Our target is a protein from the bacterial family Prevotellaceae, known simply as a conserved domain protein, and what we have may be just one domain of it. The site we care about combines helical surfaces with neighbouring loops and strands, and offers a mix of hydrophobic and polar side chains.

Here is the target's sequence: MNKPYFNYDIAYDVYTKQIKKMAVGSIKRTGIKKIAKPVLLLAVIKGIEDGVFKQNRFEYEQLAEIYEVVFKKYAEIAKQSEYTLPCYPFYHMQTSDFWNLSILTPHSETKTVSPSIAWLKNNIEYAYLDHAFWNMLQQSEYRKRVAEFIVNTKIKTATANSRSLLRMFLGWLLAV

And here is the starting binder, a helical miniprotein of 64 residues: SEERRRIIRMNRRLHERSQEAFERAMARAQSEIGPRRPDESGEAYLRRIQAEAERDLERARRAE

Predicted structure:
Amino acid sequence: MNKPYFNYDIAYDVYTKQIKKMAVGSIKRTGIKKIAKPVLLLAVIKGIEDGVFKQNRFEYEQLAEIYEVVFKKYAEIAKQSEYTLPCYPFYHMQTSDFWNLSILTPHSETKTVSPSIAWLKNNIEYAYLDHAFWNMLQQSEYRKRVAEFIVNTKIKTATANSRSLLRMFLGWLLAV
Amino acid sequence: SEERRRIIRMNRRLHERSQEAFERAMARAQSEIGPRRPDESGEAYLRRIQAEAERDLERARRAE
């Protein structure tokens, strides 16, 4: 007898809309959209795929290592010289409702800061996703669908690269 | 906003629970609540399900 399952299409629809609305900047010199936030989210997915993240808990140092690999792979494909340190999207992705920061010190009033690595280590324990988002990403099918959505909506629109090159990047990202 | 703070608190509580218990509670809550209302956003629907799942998990925890 099969147990009932939560319909993760409900979560998929919610979080892909939030990803689509995720605020990104532009590179001044070229006008091209920055990709740091989408790459950080892809790094979370890759970390789940690779077995690095076994709990809904992303410590900066672990996620930053994966982010660097993912960003460098994309930069190679896109022939892009810009690099954004992962401390920026790690902190600022909280402007999207799905991204949460667990604070080491209690603050009732928190000012916006420009994060440094040192500041993050002293103030932030880890980041985590909305629990329904995390649970959806435990399903291999939804990891693939969300990664494809991110690439097609936040990376494709930020680059001149062909669909075949982006498909190759996505294939690399999701390889076991 | 008050809604965002409520969501953050709810997610923190649920974050500390096992994935399996959370999935079962969400499935039960979805079944109990039924389909999405015609004029309800997907986000509001998901939040209703999550709120019911949280109450379900708290009731189960207190019964232990």

All the structures and binding effects that follow are predicted by computation, and none has been measured.

At the start, the binder's first helix makes largely polar contacts: Arg4 with target Asp97, Asn11 with Asp130, and His15 with Asn56, Tyr126 and Tyr128. On the second helix, Phe22 rests against target His131, Ala132 and Asn135, while Met26 and Gln30 meet Phe6. The third helix lays Leu46 across target Phe6, Ile10, Val14 and Tyr15. Mutations are always in the binder, and each variant is built on and compared with the working design, the best one so far.

We begin with E23R, which is predicted to weaken binding. On the second helix, Glu23 lies against target Tyr8. With a longer, oppositely charged arginine there, the binder has no reliable placement, so we cannot say which contacts suffer.

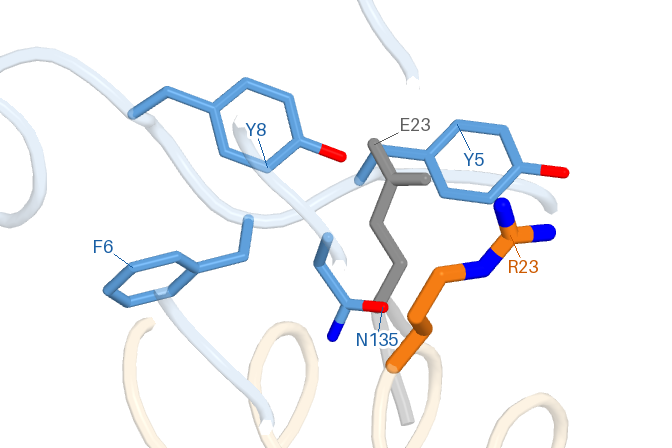
E23R near target Tyr5, Phe6, Tyr8 and Asn135, with the old side chain gray, the new one orange and target residues blue. Dashes in these pictures mark polar contacts in a single prediction; the discussion ignores those that don't recur across predictions.

N11S+E23M+Q30F is predicted to be severely damaging. It replaces the side chains that hydrogen-bond to target Asp130 and the Asn7 backbone, along with the one touching Tyr8. Phenylalanine cannot reproduce glutamine's hydrogen bond, but the pose is uncertain and no single mutation can take the blame.

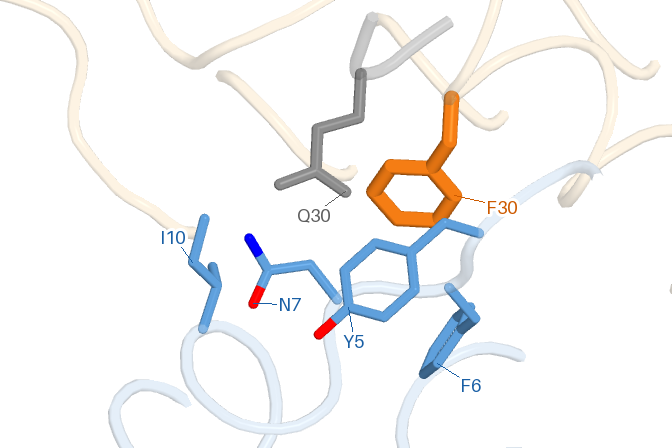
Q30F beside target Tyr5, Phe6, Asn7 and Ile10.

R13E is predicted to weaken binding. Neither residue at this first-helix position holds a steady contact with the target, yet the binder shifts, losing Arg4's salt bridge to target Asp97 and His15's hydrogen bond to Asn56. The charge reversal presumably acts indirectly.

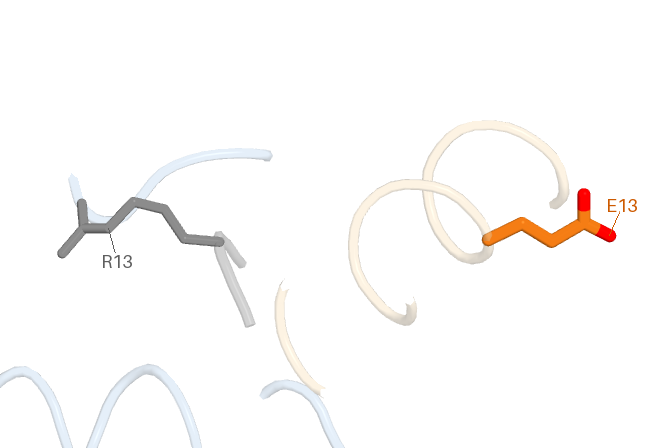
R13E, with the old binder laid onto the new pose and no target residue near enough to draw.

For R4N+H15M+E43I, the prediction is weaker binding. Arg4's salt bridge to target Asp97 and His15's side-chain hydrogen bonds are beyond what their replacements can supply, and Glu43, next to target Val14, changes too. No trustworthy pose emerges to separate these effects.

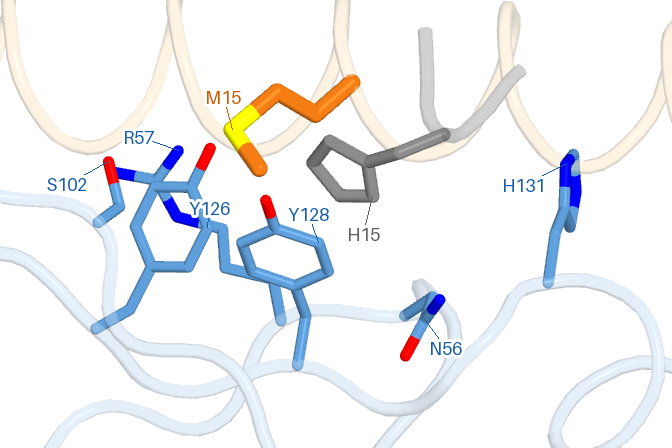
H15M, overlaid on the earlier design's pose, near target Asn56, Arg57, Tyr126, Tyr128 and His131.

F22I is predicted to be tolerated. The smaller isoleucine keeps target His131 but lets go of Ala132 and Asn135. The binder's Met26 now reaches Ala132, which may compensate. We keep phenylalanine.

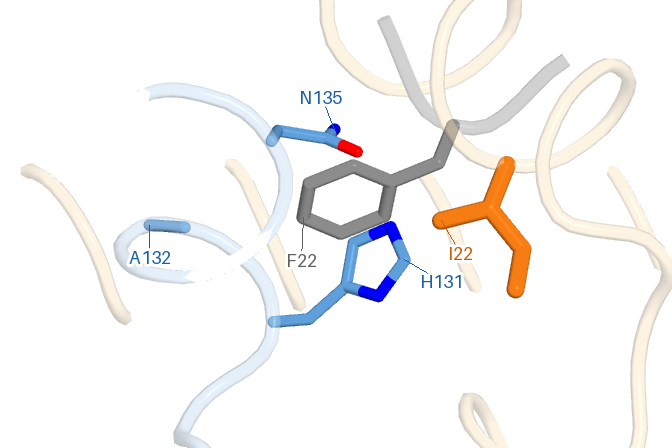
F22I facing target His131, Ala132 and Asn135.

Q50W, on the third helix, is predicted to be damaging. Gln50 only grazes target Tyr15 and Ala132. There may be too little room for tryptophan, though without a dependable pose that remains a guess.

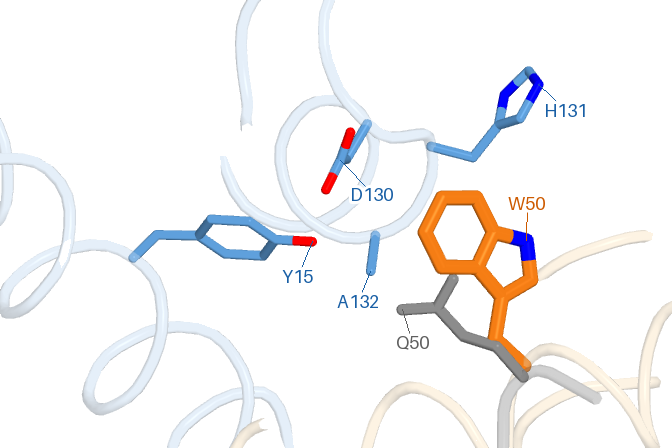
Q50W near target Tyr15, Asp130, His131 and Ala132.

R17T is predicted to strengthen binding, and it enters the working design. In the loop after the first helix, Arg17 scarcely reaches target His131, whereas Thr17 hydrogen-bonds to it through its own backbone. Perhaps the short, branched side chain helps shape the loop for that bond.

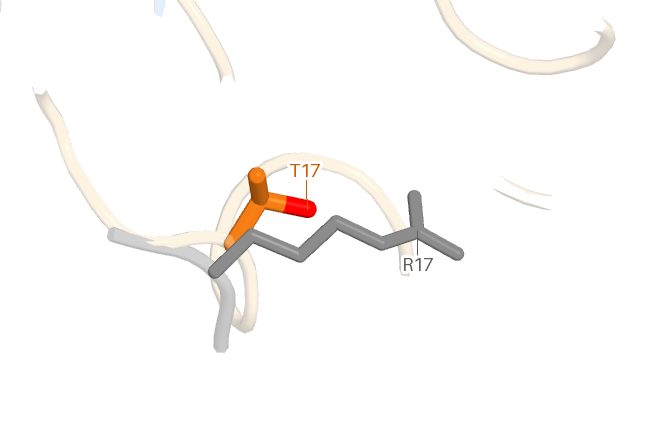
R17T, with no target residue close enough to be shown.

With F22L+E23L+R47E, predicted binding weakens sharply. Leu22 retains only target His131, Leu23 leans on Asn135, and the binder moves. On the third helix, Arg47's salt bridge to target Asp130 disappears. Swapping an acid's positive partner for another acid is a plausible cause, but it is not tested alone.

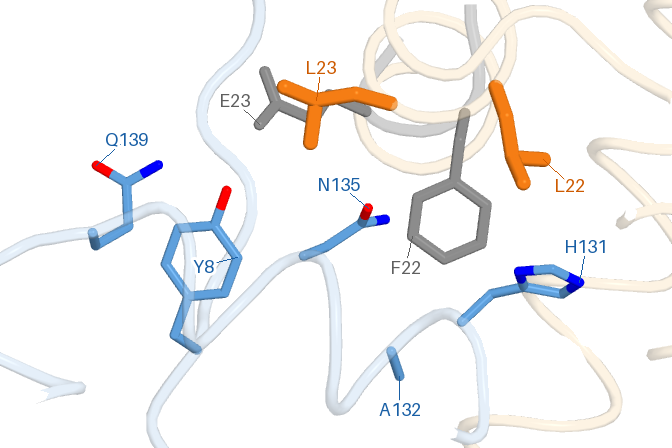
E23L and F22L near target Tyr8, His131, Ala132, Asn135 and Gln139.

R4Y+L14A+R47V is predicted to be very damaging. Arg4 is only loosely engaged at this stage, but Leu14 sits against target His131 and Arg47 pairs with Asp130. Alanine offers little surface and valine no charge, so both losses could matter. The variant's position on the target is unresolved.

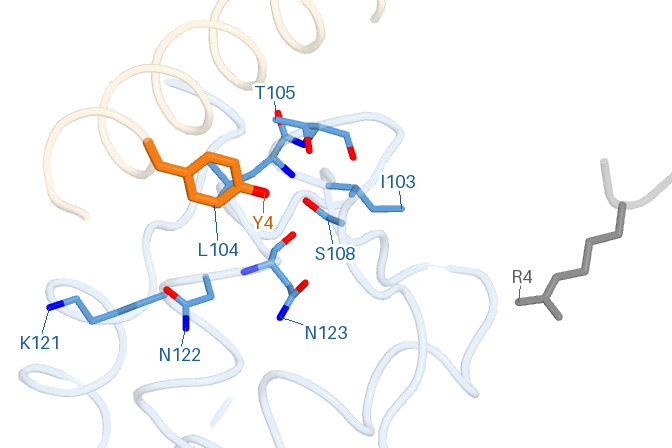
R4Y, overlaid on the earlier design's pose, near target Ile103, Leu104, Thr105 and Ser108.

E23T is predicted to be advantageous, and we carry it forward. Glu23 by now only brushes target Tyr8 and Gln139, while threonine makes a hydrogen bond to Tyr8. A compact side chain seems to suit this spot. Farther off, Arg4 settles against target Asp97.

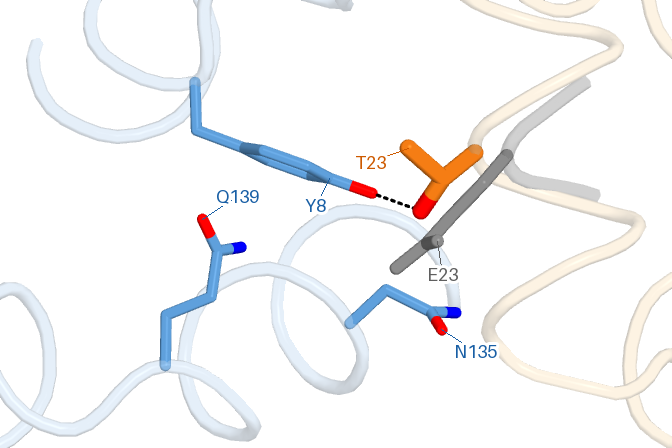
E23T beside target Tyr8, Asn135 and Gln139.

M26F is predicted to weaken binding greatly. Flexible Met26 nestles against target Phe6, and with a rigid ring in its place no convincing pose is found. The ring may not fit among its present neighbours.

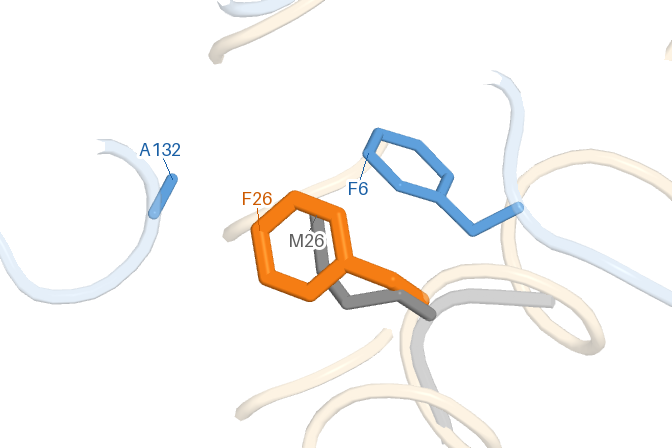
M26F, overlaid on the earlier design's pose, near target Phe6 and Ala132.

For E43M, the prediction is a large loss of binding. Glu43 touches target Val14 and lies near the like-charged Asp97. Methionine removes that apparent repulsion and also reaches Tyr15 and Gln18. But the binder shifts, and Thr17's hydrogen bond to target His131 goes, as does His15's contact with Tyr128. The local gain seems to cost more elsewhere.

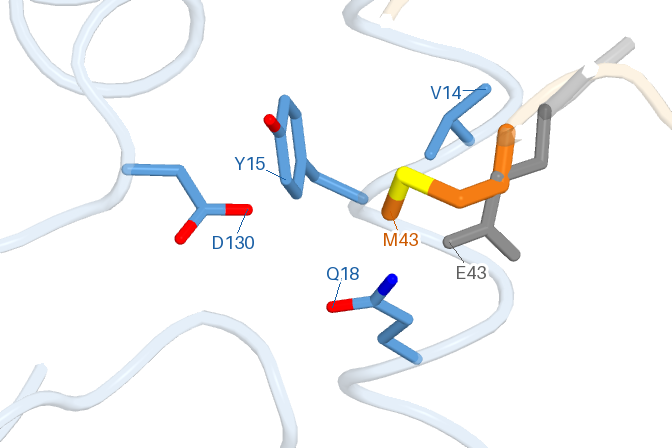
E43M near target Val14, Tyr15, Gln18 and Asp130.

R4Y on its own is predicted to be damaging. Arg4 hydrogen-bonds to target Asn100 and the Asp97 backbone, whereas tyrosine finds no lasting partner, and the binder's Asn11 loses contacts too. Arginine's reach and hydrogen-bond donors probably help secure this end of the helix.

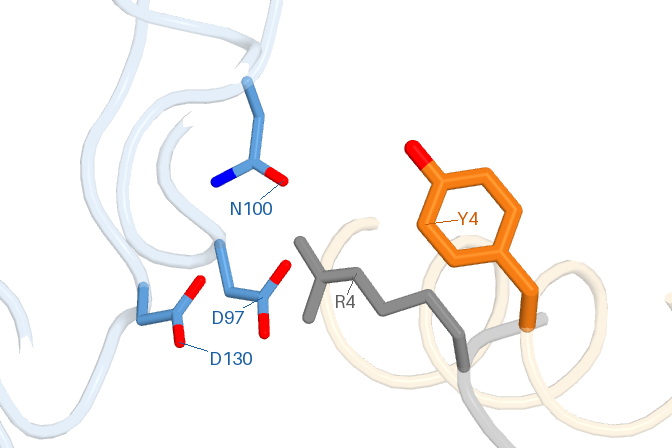
R4Y near target Asp97, Asn100 and Asp130.

F22Y is predicted to leave binding about the same. Tyrosine keeps target His131 and Asn135 but not Ala132. The backbone hydrogen bonds from Leu14 and Thr17 to target His131 disappear without evident cost, so they may be dispensable. The working design stays as it is.

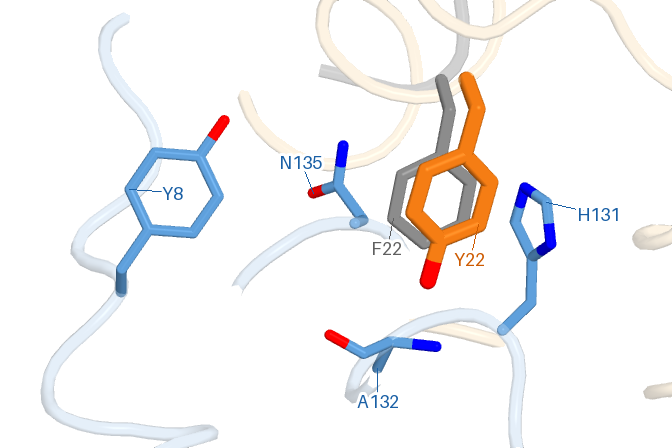
F22Y facing target Tyr8, His131, Ala132 and Asn135.

Weaker binding is predicted for E43Q. Glutamine keeps the contact with target Val14 and drops the charge, yet the binder shifts again, and Arg4 and Asn11 lose their hydrogen bonds to target Asp97 and Asp130. Since every replacement here accompanies a predicted loss, the glutamate may help set the binder's orientation.

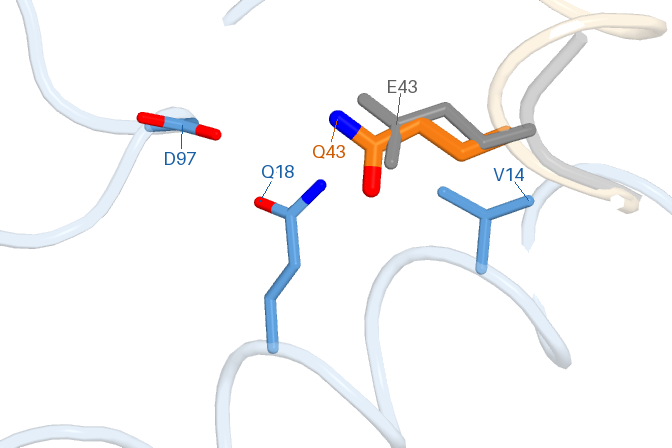
E43Q near target Val14, Gln18 and Asp97.

H15N+F22W+M26F is predicted to strengthen binding greatly, and all three mutations join the working design. Asn15 preserves the contacts with target Tyr126 and Tyr128 and bonds to Asn56 backbone to backbone. Trp22 touches only His131, while Phe26 spans Phe6, His131, Ala132 and Asn135, taking over surface that Phe22 had covered. Arg4 moves from target Asp97 to Ile103 and Pro106.

Remember that M26F alone is predicted to be highly damaging. Changing residue 22, one helical turn away, may make room for its ring, but we cannot divide the credit among these mutations.

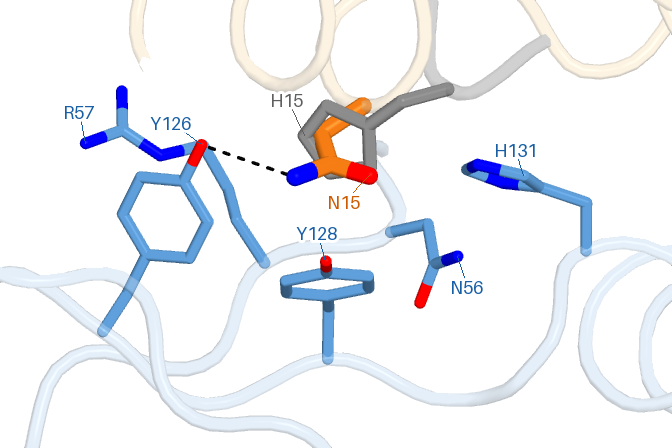
H15N near target Asn56, Arg57, Tyr126, Tyr128 and His131.

T23A is predicted to be tolerated. In the new arrangement, Thr23 merely skims target Tyr8, Asn135 and Gln139, and alanine is similarly peripheral. The hydroxyl appears unnecessary now, though we keep threonine.

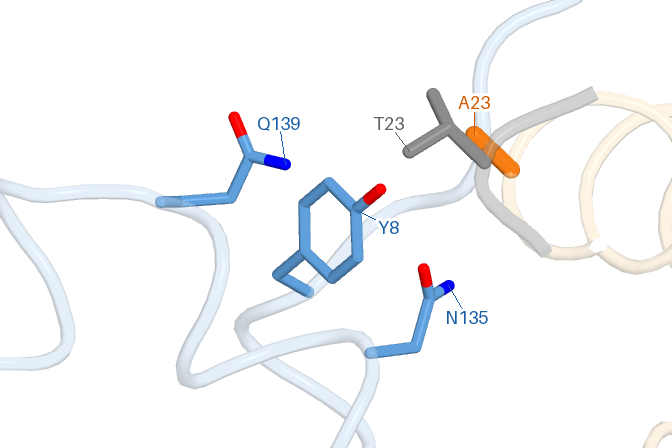
T23A beside target Tyr8, Asn135 and Gln139.

L46V makes little difference to predicted binding. Leu46 spreads over target Phe6, Ile10, Ala11, Val14, Tyr15 and Ala132, while valine reaches only Ile10. The contacts do not explain why so much can be given up. Leucine stays.

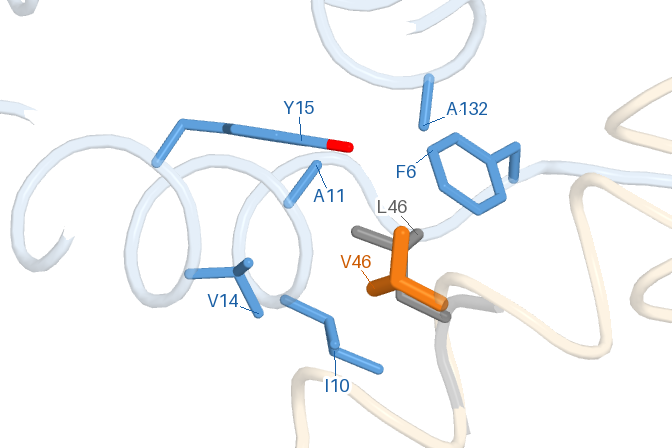
L46V against target Phe6, Ile10, Ala11, Val14, Tyr15 and Ala132.

R28L is predicted to be neutral and is not adopted. On the second helix, Arg28 hardly touches target Pro4 and leucine makes no persistent contact, so there seems little to gain or lose.

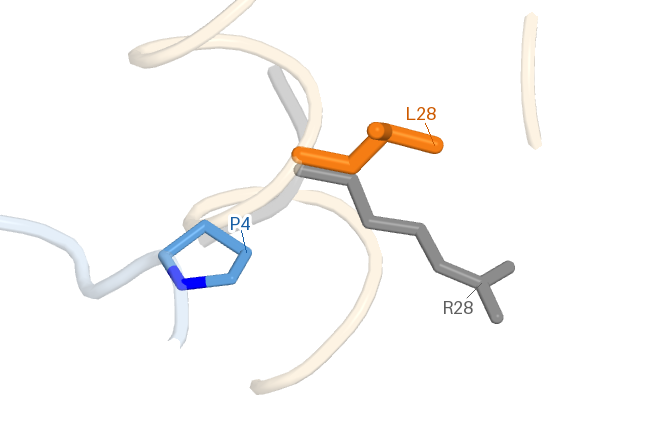
R28L near target Pro4.

The best design overall therefore carries H15N+R17T+F22W+E23T+M26F. Its interface is modelled with confidence, and it is predicted to bind far better than the starting binder.

Its sequence is: SEERRRIIRMNRRLNETSQEAWTRAFARAQSEIGPRRPDESGEAYLRRIQAEAERDLERARRAE

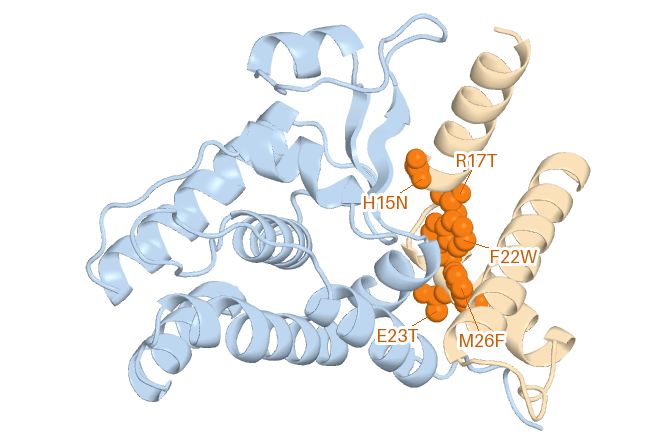
The whole final complex, with the target pale blue, the binder pale orange and the side chains that differ from the start as orange spheres.

So what does this target want? The predictions favor hydrophobic cover for the patch around its Phe6, Ile10 and Ala132, supplied by the binder's Phe26, Tyr45, Leu46 and Ile49, with Leu14 and Trp22 against target His131. Phenylalanine at 26 is favored only in the company of Asn15 and Trp22. Position 22 accepts several bulky side chains, and 46 can shrink to valine.

Around that patch, the predictions favor polar partners: arginine at 4, which ends up by target Ile103 and Pro106, asparagine at 15 against Asn56, Tyr126 and Tyr128, and glutamate at 43, which now hydrogen-bonds to Gln18. Binder Arg12 and Glu16 form salt bridges with target Glu125 and Arg57, though neither is tested. Threonine suits position 17, and 23 does best with something small.

The predictions argue against arginine at 23, glutamate at 13, tyrosine at 4 and tryptophan at 50, and they suggest caution with Arg47. They also argue against neutralizing Glu43 just because a like charge sits nearby. On this target, judge each side chain together with its neighbours and by what it does to the pose of the whole binder.